# Mutating an antibody Fv against a Rhodobacterales phosphatase domain

The binder covered a surface made of a short acidic helix, the end of another helix, a neighboring strand and the surrounding loops, where carboxylates lay beside leucine and tryptophan side chains. This surface belonged to a phosphotyrosine protein phosphatase I domain-containing protein from Rhodobacterales. All structures and outcomes here came from computational prediction, and none was measured in a laboratory.

Target sequence: MRVLFICSSNLIRSPTAERHFANHPGIETLSAGIGADALRPLTAELIDWADLILTMEEGYADHVRERFADALGDTPMASLDVPDKFRRDAPELIALLEQQCAGWISGTGQQVR

Starting Fv: VH: QVQLVQSGAEVKKPGSSVKVSCKASGGIFSSDDISWVRQAPGQGLEWMGWINARKGKINYAQKFQGRVIITADESSNTAYMELNSLKSEDTAVYYCAKQAKVITLGPTATRTYFFDIWGQGTMVTVSS VL: DIVLTQTPLSLPVSLGDQASISCRSSQSLVDSNGVNHLHWYLQKPGQSPKLLIYKASTRASGVPDRFSGSGSGTDFTLKISRVEAEDLGVYFCSQSYDRNSLTFGAGTKLELK

Predicted starting complex, target first:
């Protein structure tokens, strides 16, 4: 299962999620950003690669629906509600990501929803 | 370990239709692109189209546009290919195949596709 | 459509021979990241095609190291260092550079002299 994590700059939240969940069996992860200064810009190719899209905030999901409708199609997408107030790889960020992803990614690396 | 199991051989008359099924087991079918490829006796491979059920996307080869209908049922993990207005030149083995997606990260991410898992094939014979 | 031309169409060999099969594309198959969207399949008599090599040079899982792929852009080669009886069959190259028009070469039949 291929999971794409999205935040604004692709510097903190989405790379932390990408790295943390990459070790789950049966999961492949990537991350991207929607901001003009994003380290890895979101593209149609990344959206088409993904089986599941998890955005850090609802506004990012709205951006994907608006700008990438054709690439998105019916791909499952949800917002994790992970605010931009952590440092990269912070233990409290990782704990929140695990909590918010529990309904989407099982402990065995399988899609729950 | 994903396996693709197709429906059995069919004998059809010219002008009729055929619908071939392709059931996936042991994996996630609906999230992958499933292609249909045919091979006339003693000949090469010809791509007919692909479907991604989860994304709600379908693409047909130009040659088959208007004659082929590709569908999928996510609940039964099964894809279907229907070919209409059959002619004798449609006599072939019809394969379903799963497309693997491999992404290469660089300044801009790019993807490549190849058929990593093939069904056993379904012989369709069109004769009067 | 992207045309793939395989040579030779028939390749008679003795067991233990080195074999070389060419695939030429009517247009370049390399992308902006340097990835070649060319793949090789083997179809043994009475069987479905099976993946041998993807991205021009990467062996699929379980493929012996006597198979190697090379080339870039428009010219590609599949080599078998020492032909075994299980290698007999028809070899196809395929391109996925155009996702909306996948094409195959006509095939090269590897057969005993």
């Amino acid at each position: 299962m291929r999971v794409l994590f999205i935040c604004s700059s692709n510097l903190i939240r989405s790379p932390t999620a990408e790295r943390h969940f990459a070790n789950h069996p049966g999961i492949e992860t990537l991350s991207a950003g929607i901001g003009a200064d994003a380290l890895r810009p979101l593209t149609a190719e990344l959206i088409d690669w993904a089986d599941l899209i998890l955005t850090m905030e609802e506004g990012y999901a709205d951006h994907v629906r608006e700008r990438f409708a054709d690439a998105l199609g019916d791909t499952p997408m949800a917002s994790l509600d992970v605010p931009d107030k952590f440092r990269r790889d912070a233990p409290e960020l990782i704990a929140l990501l695990e909590q918010q992803c529990a309904g989407w990614i099982s402990g065995t690396g399988q899609q729950v929803r | 370990q994903v396996q693709l199991v197709q429906s059995g051989a069919e004998v059809k008359k010219p002008g009729s239709s055929v619908k071939v099924s392709c059931k996936a087991s042991g994996g996630i079918f609906s999230s992958d692109d499933i292609s249909w490829v045919r091979q006339a006796p003693g000949q090469g491979l010809e791509w007919m189209g692909w479907i991604n059920a989860r994304k709600g996307k379908i693409n047909y080869a130009q040659k088959f546009q208007g004659r082929v209908i590709i569908t999928a049922d996510e609940s039964s993990n099964t894809a279907y290919m229907e070919l209409n207005s059959l002619k004798s030149e449609d006599t072939a083995v019809y394969y379903c195949a799963k497309q693997a997606k491999v992404i290469t990260l660089g300044p801009t991410a790019t993807r490549t596709y190849f058929f990593d898992i093939w069904g056993q094939g379904t012989m369709v014979t069109v004769s009067s | 459509d992207i045309v793939l031309t395989q040579t030779p169409l028939s390749l008679p060999v003795s067991l233990g021979d080195q074999a070389s099969i060419s695939c030429r594309s009517s247009q370049s198959l390399v992308d902006s990241n340097g990835v070649n969207h060319l793949h090789w399949y083997l179809q043994k008599p009475g069987q479905s095609p099976k993946l041998l090599i993807y991205k021009a040079s990467t062996r699929a899982s379980g493929v012996p190291d006597r198979f190697s792929g090379s080339g870039s852009g428009t010219d590609f080669t599949l080599k078998i260092s020492r032909v075994e009886a299980e290698d007999l069959g028809v070899y196809f190259c395929s391109q996925s550079y155009d996702r909306n028009s996948l094409t195959f070469g006509a095939g090269t039949k590897l057969e005993l002299k």

Residues are numbered sequentially along each chain, without an antibody numbering scheme. A script chose the mutations, and each candidate was compared with the template, the best design up to that point.

In the starting model, target Asp48 was surrounded by heavy-chain Lys55, Lys57, Lys101, Arg111 and Tyr113 and by light-chain Arg99. Heavy-chain Ile103, Leu105 and Ala109, all in CDR-H3, lay across a patch containing target Leu30, Leu46 and Trp49.

## 1. Heavy-chain Asp32→Phe / light-chain Arg99→Glu

Heavy-chain Asp32→Phe / light-chain Arg99→Glu gave a poorer predicted binder. In the template, Asp32 in CDR-H1 formed a salt bridge with target Arg2, and Arg99 in CDR-L3 formed one with target Asp48. The candidate could not be placed reliably on the target, so its contacts were unknown. Phenylalanine cannot form a salt bridge, and glutamate would be expected to repel Asp48, but either change could have caused the decline.

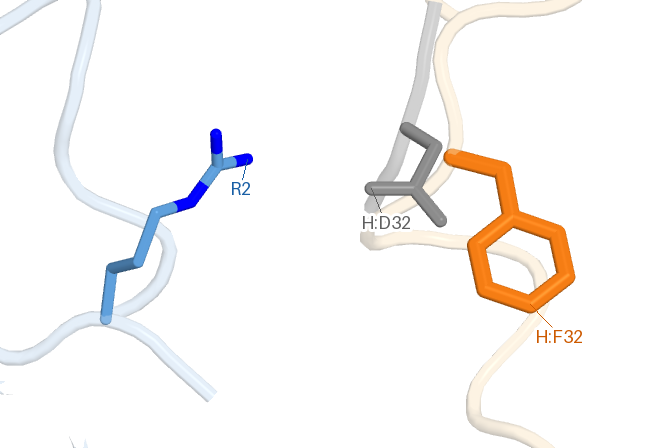
Heavy-chain Asp32→Phe near target Arg2, with the old side chain in gray, the new one in orange and target residues in blue. Only one of the repeated predictions is pictured each time, with dashes for its possible hydrogen bonds; some don't hold up in repeat predictions, and the text doesn't count them.

## 2. Heavy-chain Lys55→His/Arg111→Glu

The heavy-chain pair Lys55→His/Arg111→Glu underperformed in silico. Lys55 in CDR-H2 had hydrogen-bonded to the backbone of target Ile47, Asp48 and Ala50, and also to target Asp74 and Thr75. Arg111 in CDR-H3 had made a salt bridge with Asp48. Again, no trustworthy binding mode emerged. A lysine amine suits the carbonyls exposed at the end of a helix, and the shorter, mostly neutral histidine may have been a poor substitute. Glu111 would also have brought negative charge to an acidic helix.

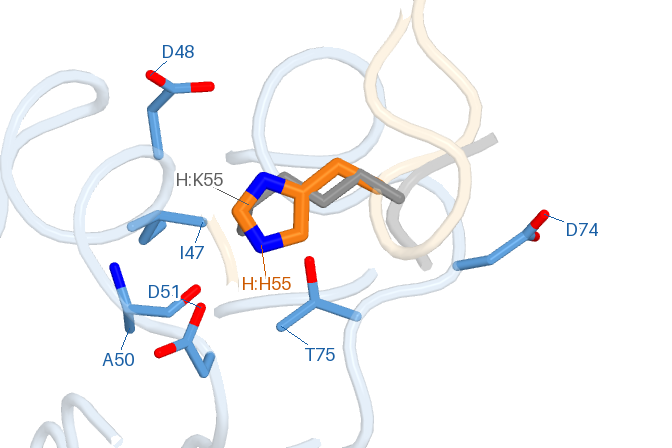
Heavy-chain Lys55→His, laid onto the earlier design's pose, with target Ile47, Asp48, Ala50, Asp51, Asp74 and Thr75.

## 3. Heavy-chain Arg111→Met

On its own, heavy-chain Arg111→Met was predicted to strengthen binding greatly, and it became the template. Arginine had rested against target Glu45, Asp48 and Trp49. Methionine stayed against Asp48 and Trp49 but gave up the salt bridge, while heavy-chain Lys57 lost its hydrogen bonds to the backbone of target Asp70 and Ala71.

These contacts alone did not explain the gain. One inference is that a flexible nonpolar side chain suited the tryptophan better than a charge of either sign, especially with other basic binder residues already crowding Asp48.

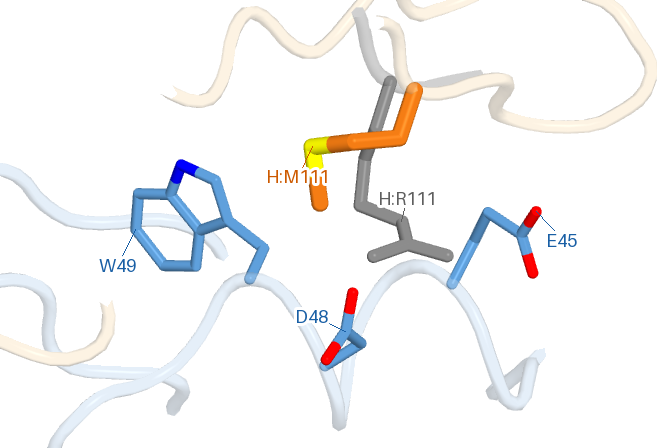
Heavy-chain Arg111→Met with target Glu45, Asp48 and Trp49.

## 4. Heavy-chain Lys57→Arg

With heavy-chain Lys57→Arg, the candidate scored level with the template and was not kept. The CDR-H2 lysine had only grazed target Asp48, Asp70 and Ala71. Arginine formed a salt bridge with Asp48, hydrogen-bonded to the Asp70 backbone and leaned on Ala71. Heavy-chain Met111 also reached target Glu45. However, heavy-chain Asp33 now sat close to Asp48, and their repulsion may have offset the added contacts.

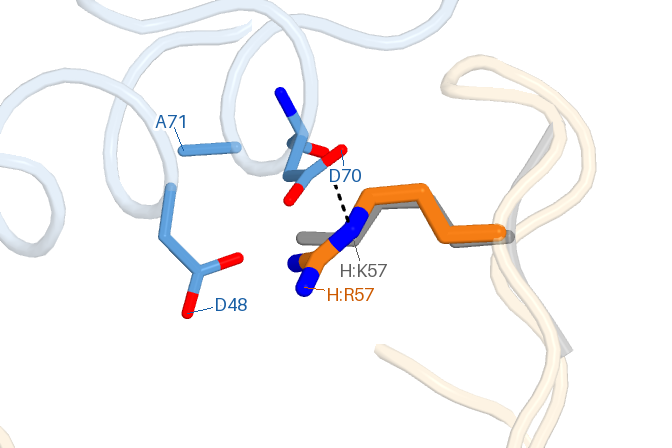
Heavy-chain Lys57→Arg with target Asp48, Asp70 and Ala71.

## 5. Heavy-chain Phe115→Met

Heavy-chain Phe115→Met left predicted binding essentially unchanged, and the template stayed. Neither side chain at this position, near the base of CDR-H3, made lasting contact with the target. Exchanging one hydrophobic residue for another there apparently mattered little to the interface.

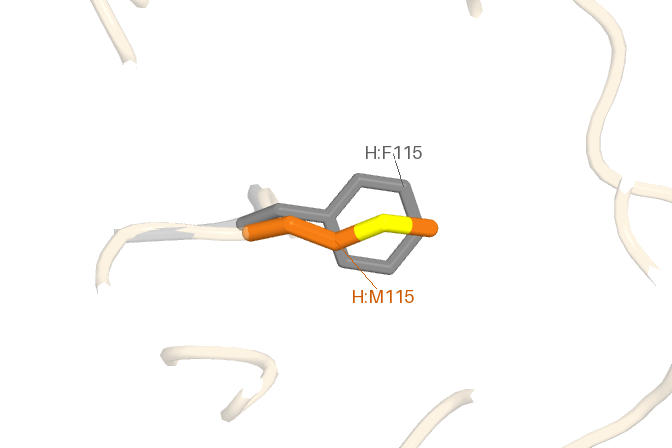
Heavy-chain Phe115→Met, with no target residue close enough to be drawn.

## 6. Heavy-chain Gly56→Asp/Thr110→Arg/Tyr113→Met

The heavy-chain combination Gly56→Asp/Thr110→Arg/Tyr113→Met scored below the template. Gly56 in CDR-H2 had just brushed target Asp74, whereas Asp56 pressed a like charge against it. In CDR-H3, Arg110 turned a marginal contact with target Glu45 into a salt bridge, but Met113 lost the tyrosine's hydrogen bond to target Asp48.

Elsewhere, heavy-chain Lys57 gained a salt bridge with Asp48, while heavy-chain Asp32 and Arg54 lost their contacts with target Arg2 and Asp51, respectively. The repulsion and the missing hydroxyl were plausible liabilities, though neither was tested alone.

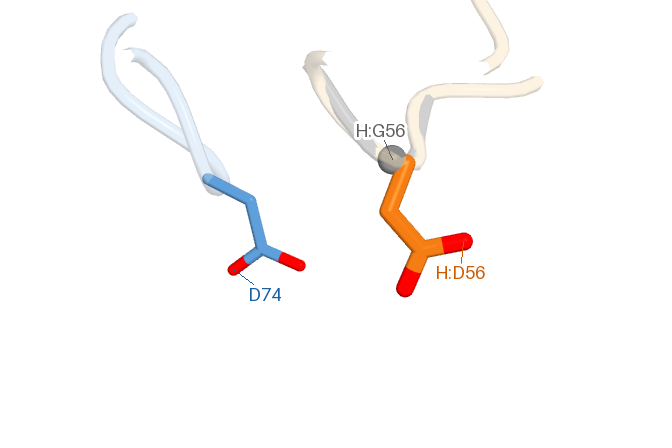
Heavy-chain Gly56→Asp with target Asp74.

## 7. Heavy-chain Ser31→Gly/Ala109→Arg

Heavy-chain Ser31→Gly/Ala109→Arg produced a much poorer predicted binder. Ser31 in CDR-H1 had hydrogen-bonded to target Asp51, which glycine scarcely reached. Ala109 had sat against target Leu46. Arginine kept that contact and extended to target Arg40, while heavy-chain Leu105 came away from target Leu30.

The bulky cation may have disturbed the loop's hydrophobic fit, and the lost serine bond may have added to the cost. Renewed hydrogen bonds from heavy-chain Lys57 to the target's Asp70 and Ala71 backbone evidently did not compensate.

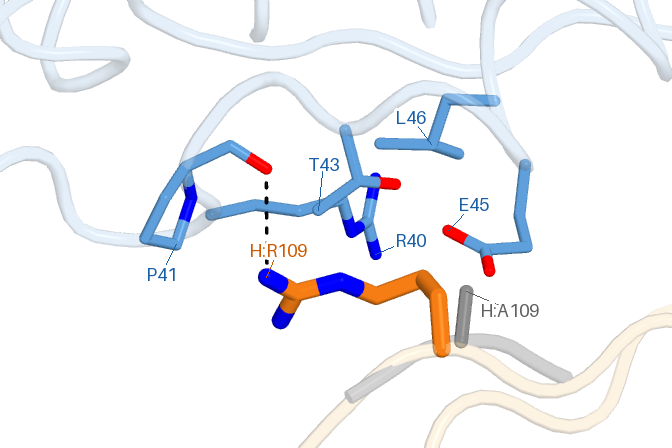
Heavy-chain Ala109→Arg with target Arg40, Pro41, Thr43, Glu45 and Leu46.

## 8. Heavy-chain Arg54→Tyr/Thr108→Arg

A candidate carrying heavy-chain Arg54→Tyr/Thr108→Arg outperformed the template in silico and replaced it. In CDR-H2, Tyr54 did what arginine had done, hydrogen-bonding to the backbone of target Asp51 and lying against Asp51 and Pro76. In CDR-H3, Arg108 reached target Thr43, where threonine had made no stable contact. Heavy-chain Lys57 regained its bond to the target's Ala71 backbone, and the salt bridge between heavy-chain Asp32 and target Arg2 disappeared.

Aromatic rings often sit well against proline, and Arg108 widened the footprint, so either mutation could have helped.

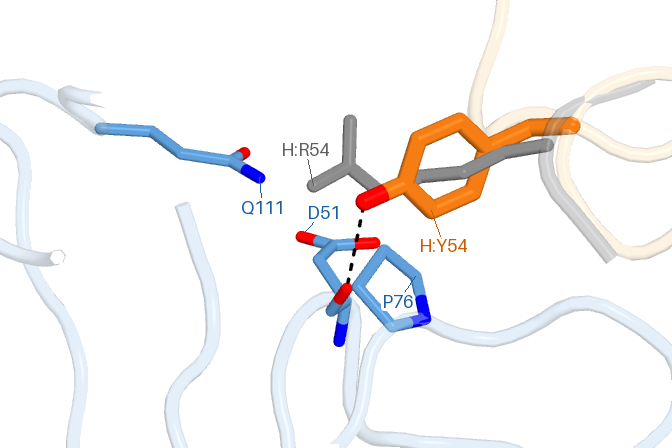
Heavy-chain Arg54→Tyr with target Asp51, Pro76 and Gln111.

## 9. Heavy-chain Gly56→Ser/Ala109→Gly/Tyr113→Thr

Together, heavy-chain Gly56→Ser/Ala109→Gly/Tyr113→Thr were predicted to weaken binding. Ser56 gained a hydrogen bond to target Asp74. Gly109, however, lost the alanine's contact with target Leu46 and only skimmed target Thr43 and Glu45, and Thr113 did not reach target Asp48. Heavy-chain Asp32 recovered its salt bridge with target Arg2, but heavy-chain Lys101 now lay near that same positive charge.

Both a larger and a smaller residue at heavy-chain position 109 had now appeared in poorer candidates. This suggested that a methyl group fitted well, although other mutations accompanied both changes.

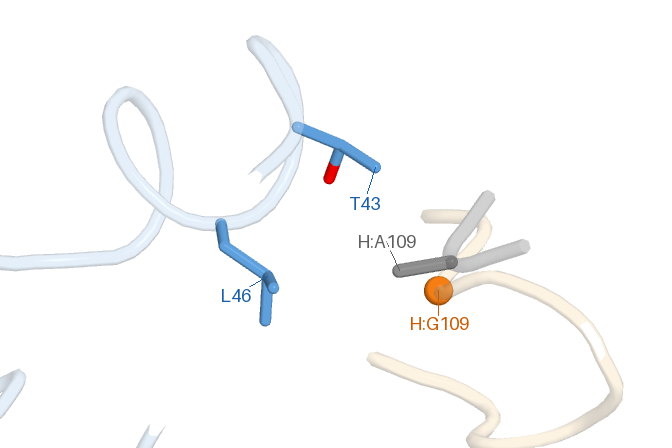
Heavy-chain Ala109→Gly with target Thr43 and Leu46.

## 10. Light-chain Leu102→Phe

Light-chain Leu102→Phe made no appreciable difference in silico and was set aside. This CDR-L3 position stayed clear of the target with either residue, so the larger ring presumably had nothing to add.

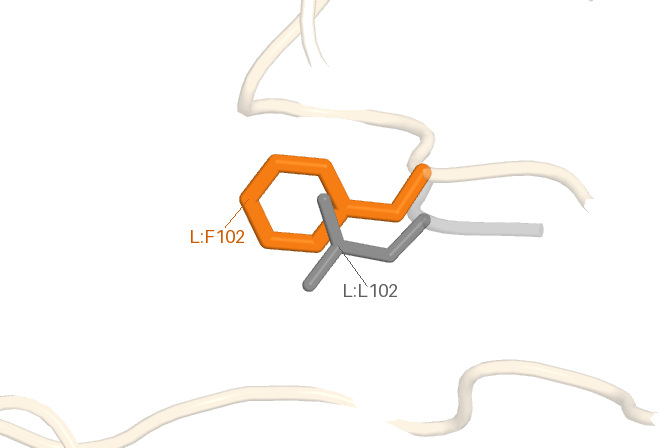
Light-chain Leu102→Phe, with no target residue near enough to be shown.

## 11. Heavy-chain Lys57→Arg/Phe115→Met

Heavy-chain Lys57→Arg/Phe115→Met scored about the same as the template, which was retained. Here Lys57 already formed a salt bridge with target Asp48 and a hydrogen bond to the target's Ala71 backbone. Arginine kept the bridge, bonded to the Asp70 backbone instead and rested on Ala71. Met115 again stayed away from the target. As with the earlier single mutations, the two basic residues seemed interchangeable, as did the two hydrophobic ones.

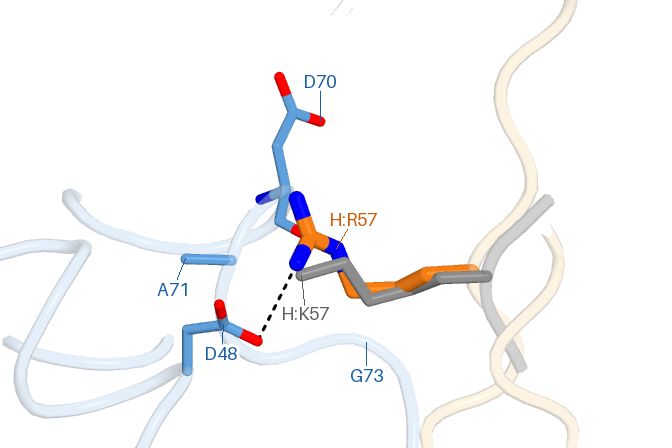
Heavy-chain Lys57→Arg with target Asp48, Asp70, Ala71 and Gly73.

## 12. Heavy-chain Gly56→Arg/Lys57→Arg/Ile103→Leu

Heavy-chain Gly56→Arg/Lys57→Arg/Ile103→Leu yielded a better predicted binder, and all three mutations passed into the template. Arg56 formed a salt bridge with target Asp74, which glycine had hardly met. Arg57 kept the bridge to target Asp48, bonded to the Asp70 backbone and lay along target Ala71 and Gly73. Leu103 held on to target Trp49 but traded Leu30 and Leu46 for Glu45. Heavy-chain Lys101 also settled against Asp48.

Because Lys57→Arg had twice made little difference, the other mutations were likelier sources of the gain. The new charge pair at Asp74 offered the simplest explanation, but a contribution from Leu103 could not be excluded.

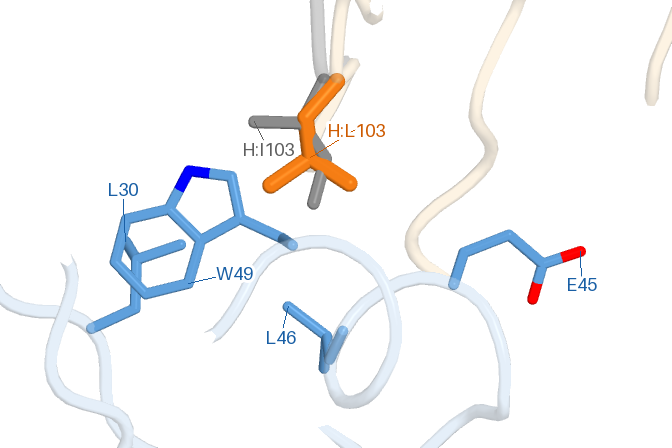
Heavy-chain Ile103→Leu with target Leu30, Glu45, Leu46 and Trp49.

## 13. Heavy-chain Arg57→Gln/Leu103→Trp

After heavy-chain Arg57→Gln/Leu103→Trp, the candidate scored far below the template. Its position on the target was too uncertain for contacts to be read. Glutamine lacks the charge that had let both lysine and arginine pair with target Asp48. Tryptophan may also have been too large for the space beside target Trp49, which had accepted isoleucine and leucine. The two effects could not be separated.

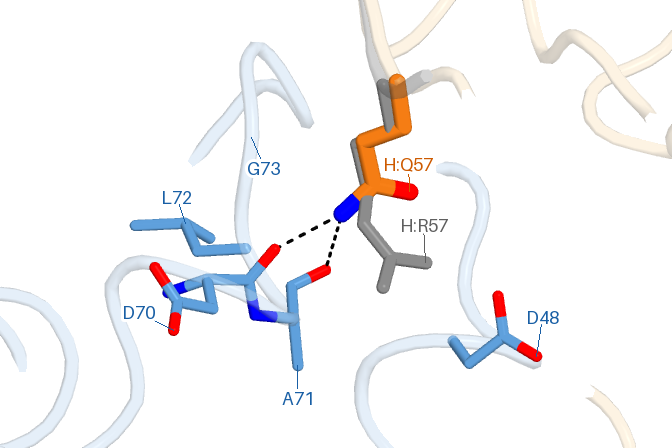
Heavy-chain Arg57→Gln with target Asp48, Asp70, Ala71, Leu72 and Gly73.

## 14. Heavy-chain Arg56→Tyr/Tyr113→Phe

The template outperformed heavy-chain Arg56→Tyr/Tyr113→Phe in silico. Tyr56 still touched target Asp74 but could not form a salt bridge. Phe113, lacking only the tyrosine hydroxyl, lost the hydrogen bond to target Asp48, and heavy-chain Lys101 and Met111 no longer rested against that aspartate. Every replacement of Tyr113 had lost this bond and accompanied a decline. The hydroxyl therefore probably mattered, although it was never changed alone.

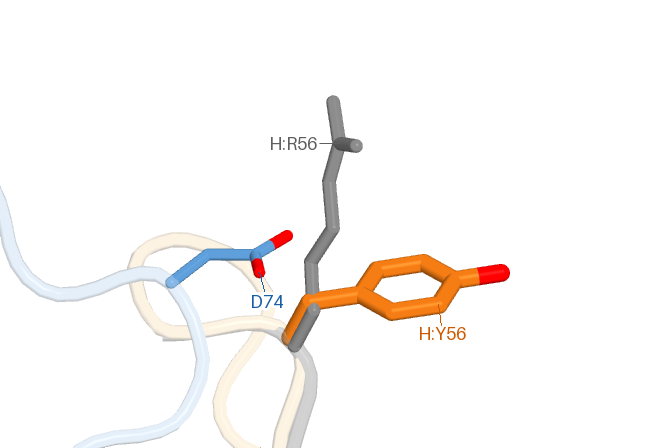
Heavy-chain Arg56→Tyr with target Asp74.

## The final design

Candidate 12 was the best overall, a far better predicted binder than the starting Fv, with a confidently modelled interface. It carried heavy-chain Arg54→Tyr/Gly56→Arg/Lys57→Arg/Ile103→Leu/Thr108→Arg/Arg111→Met and an unchanged light chain.

Final Fv: VH: QVQLVQSGAEVKKPGSSVKVSCKASGGIFSSDDISWVRQAPGQGLEWMGWINAYKRRINYAQKFQGRVIITADESSNTAYMELNSLKSEDTAVYYCAKQAKVLTLGPRATMTYFFDIWGQGTMVTVSS VL: DIVLTQTPLSLPVSLGDQASISCRSSQSLVDSNGVNHLHWYLQKPGQSPKLLIYKASTRASGVPDRFSGSGSGTDFTLKISRVEAEDLGVYFCSQSYDRNSLTFGAGTKLELK

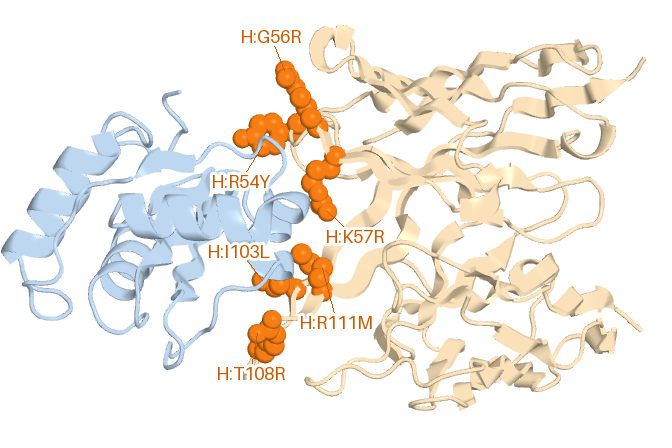
The whole final complex, with the target in pale blue, the binder in pale orange and side chains that differ from the start as orange spheres.

## What this target wants from a binder

The predictions favored positive charges and hydrogen-bond donors facing the target's aspartates. Target Asp48 was the hub, met by heavy-chain Lys101, Tyr113 and either lysine or arginine at position 57. Heavy-chain Arg56 paired with target Asp74, and Lys55 bonded to the target backbone from Ile47 to Ala50. Heavy-chain Ser31 and Tyr54 covered target Asp51, with the tyrosine also against target Pro76.

On the hydrophobic patch, the models favored nonpolar side chains of modest size. Heavy-chain Met111, the only mutation shown to help by itself, joined Leu103 against target Trp49. Heavy-chain Leu105 covered target Leu30 and Arg40, and Ala109 met target Leu46, with Arg108 reaching target Thr43 at the edge.

The predictions disfavored candidates that placed acidic residues opposite target Asp48 or Asp74, kept a charge at heavy-chain position 111, or added bulk at heavy-chain position 103 or 109. Candidates also fared worse when they lost heavy-chain Ser31, Lys55, the Ala109 methyl, the charge at position 57 or the Tyr113 hydroxyl. Most of these warnings rested on combined mutations, so the blame for any single change remained an inference.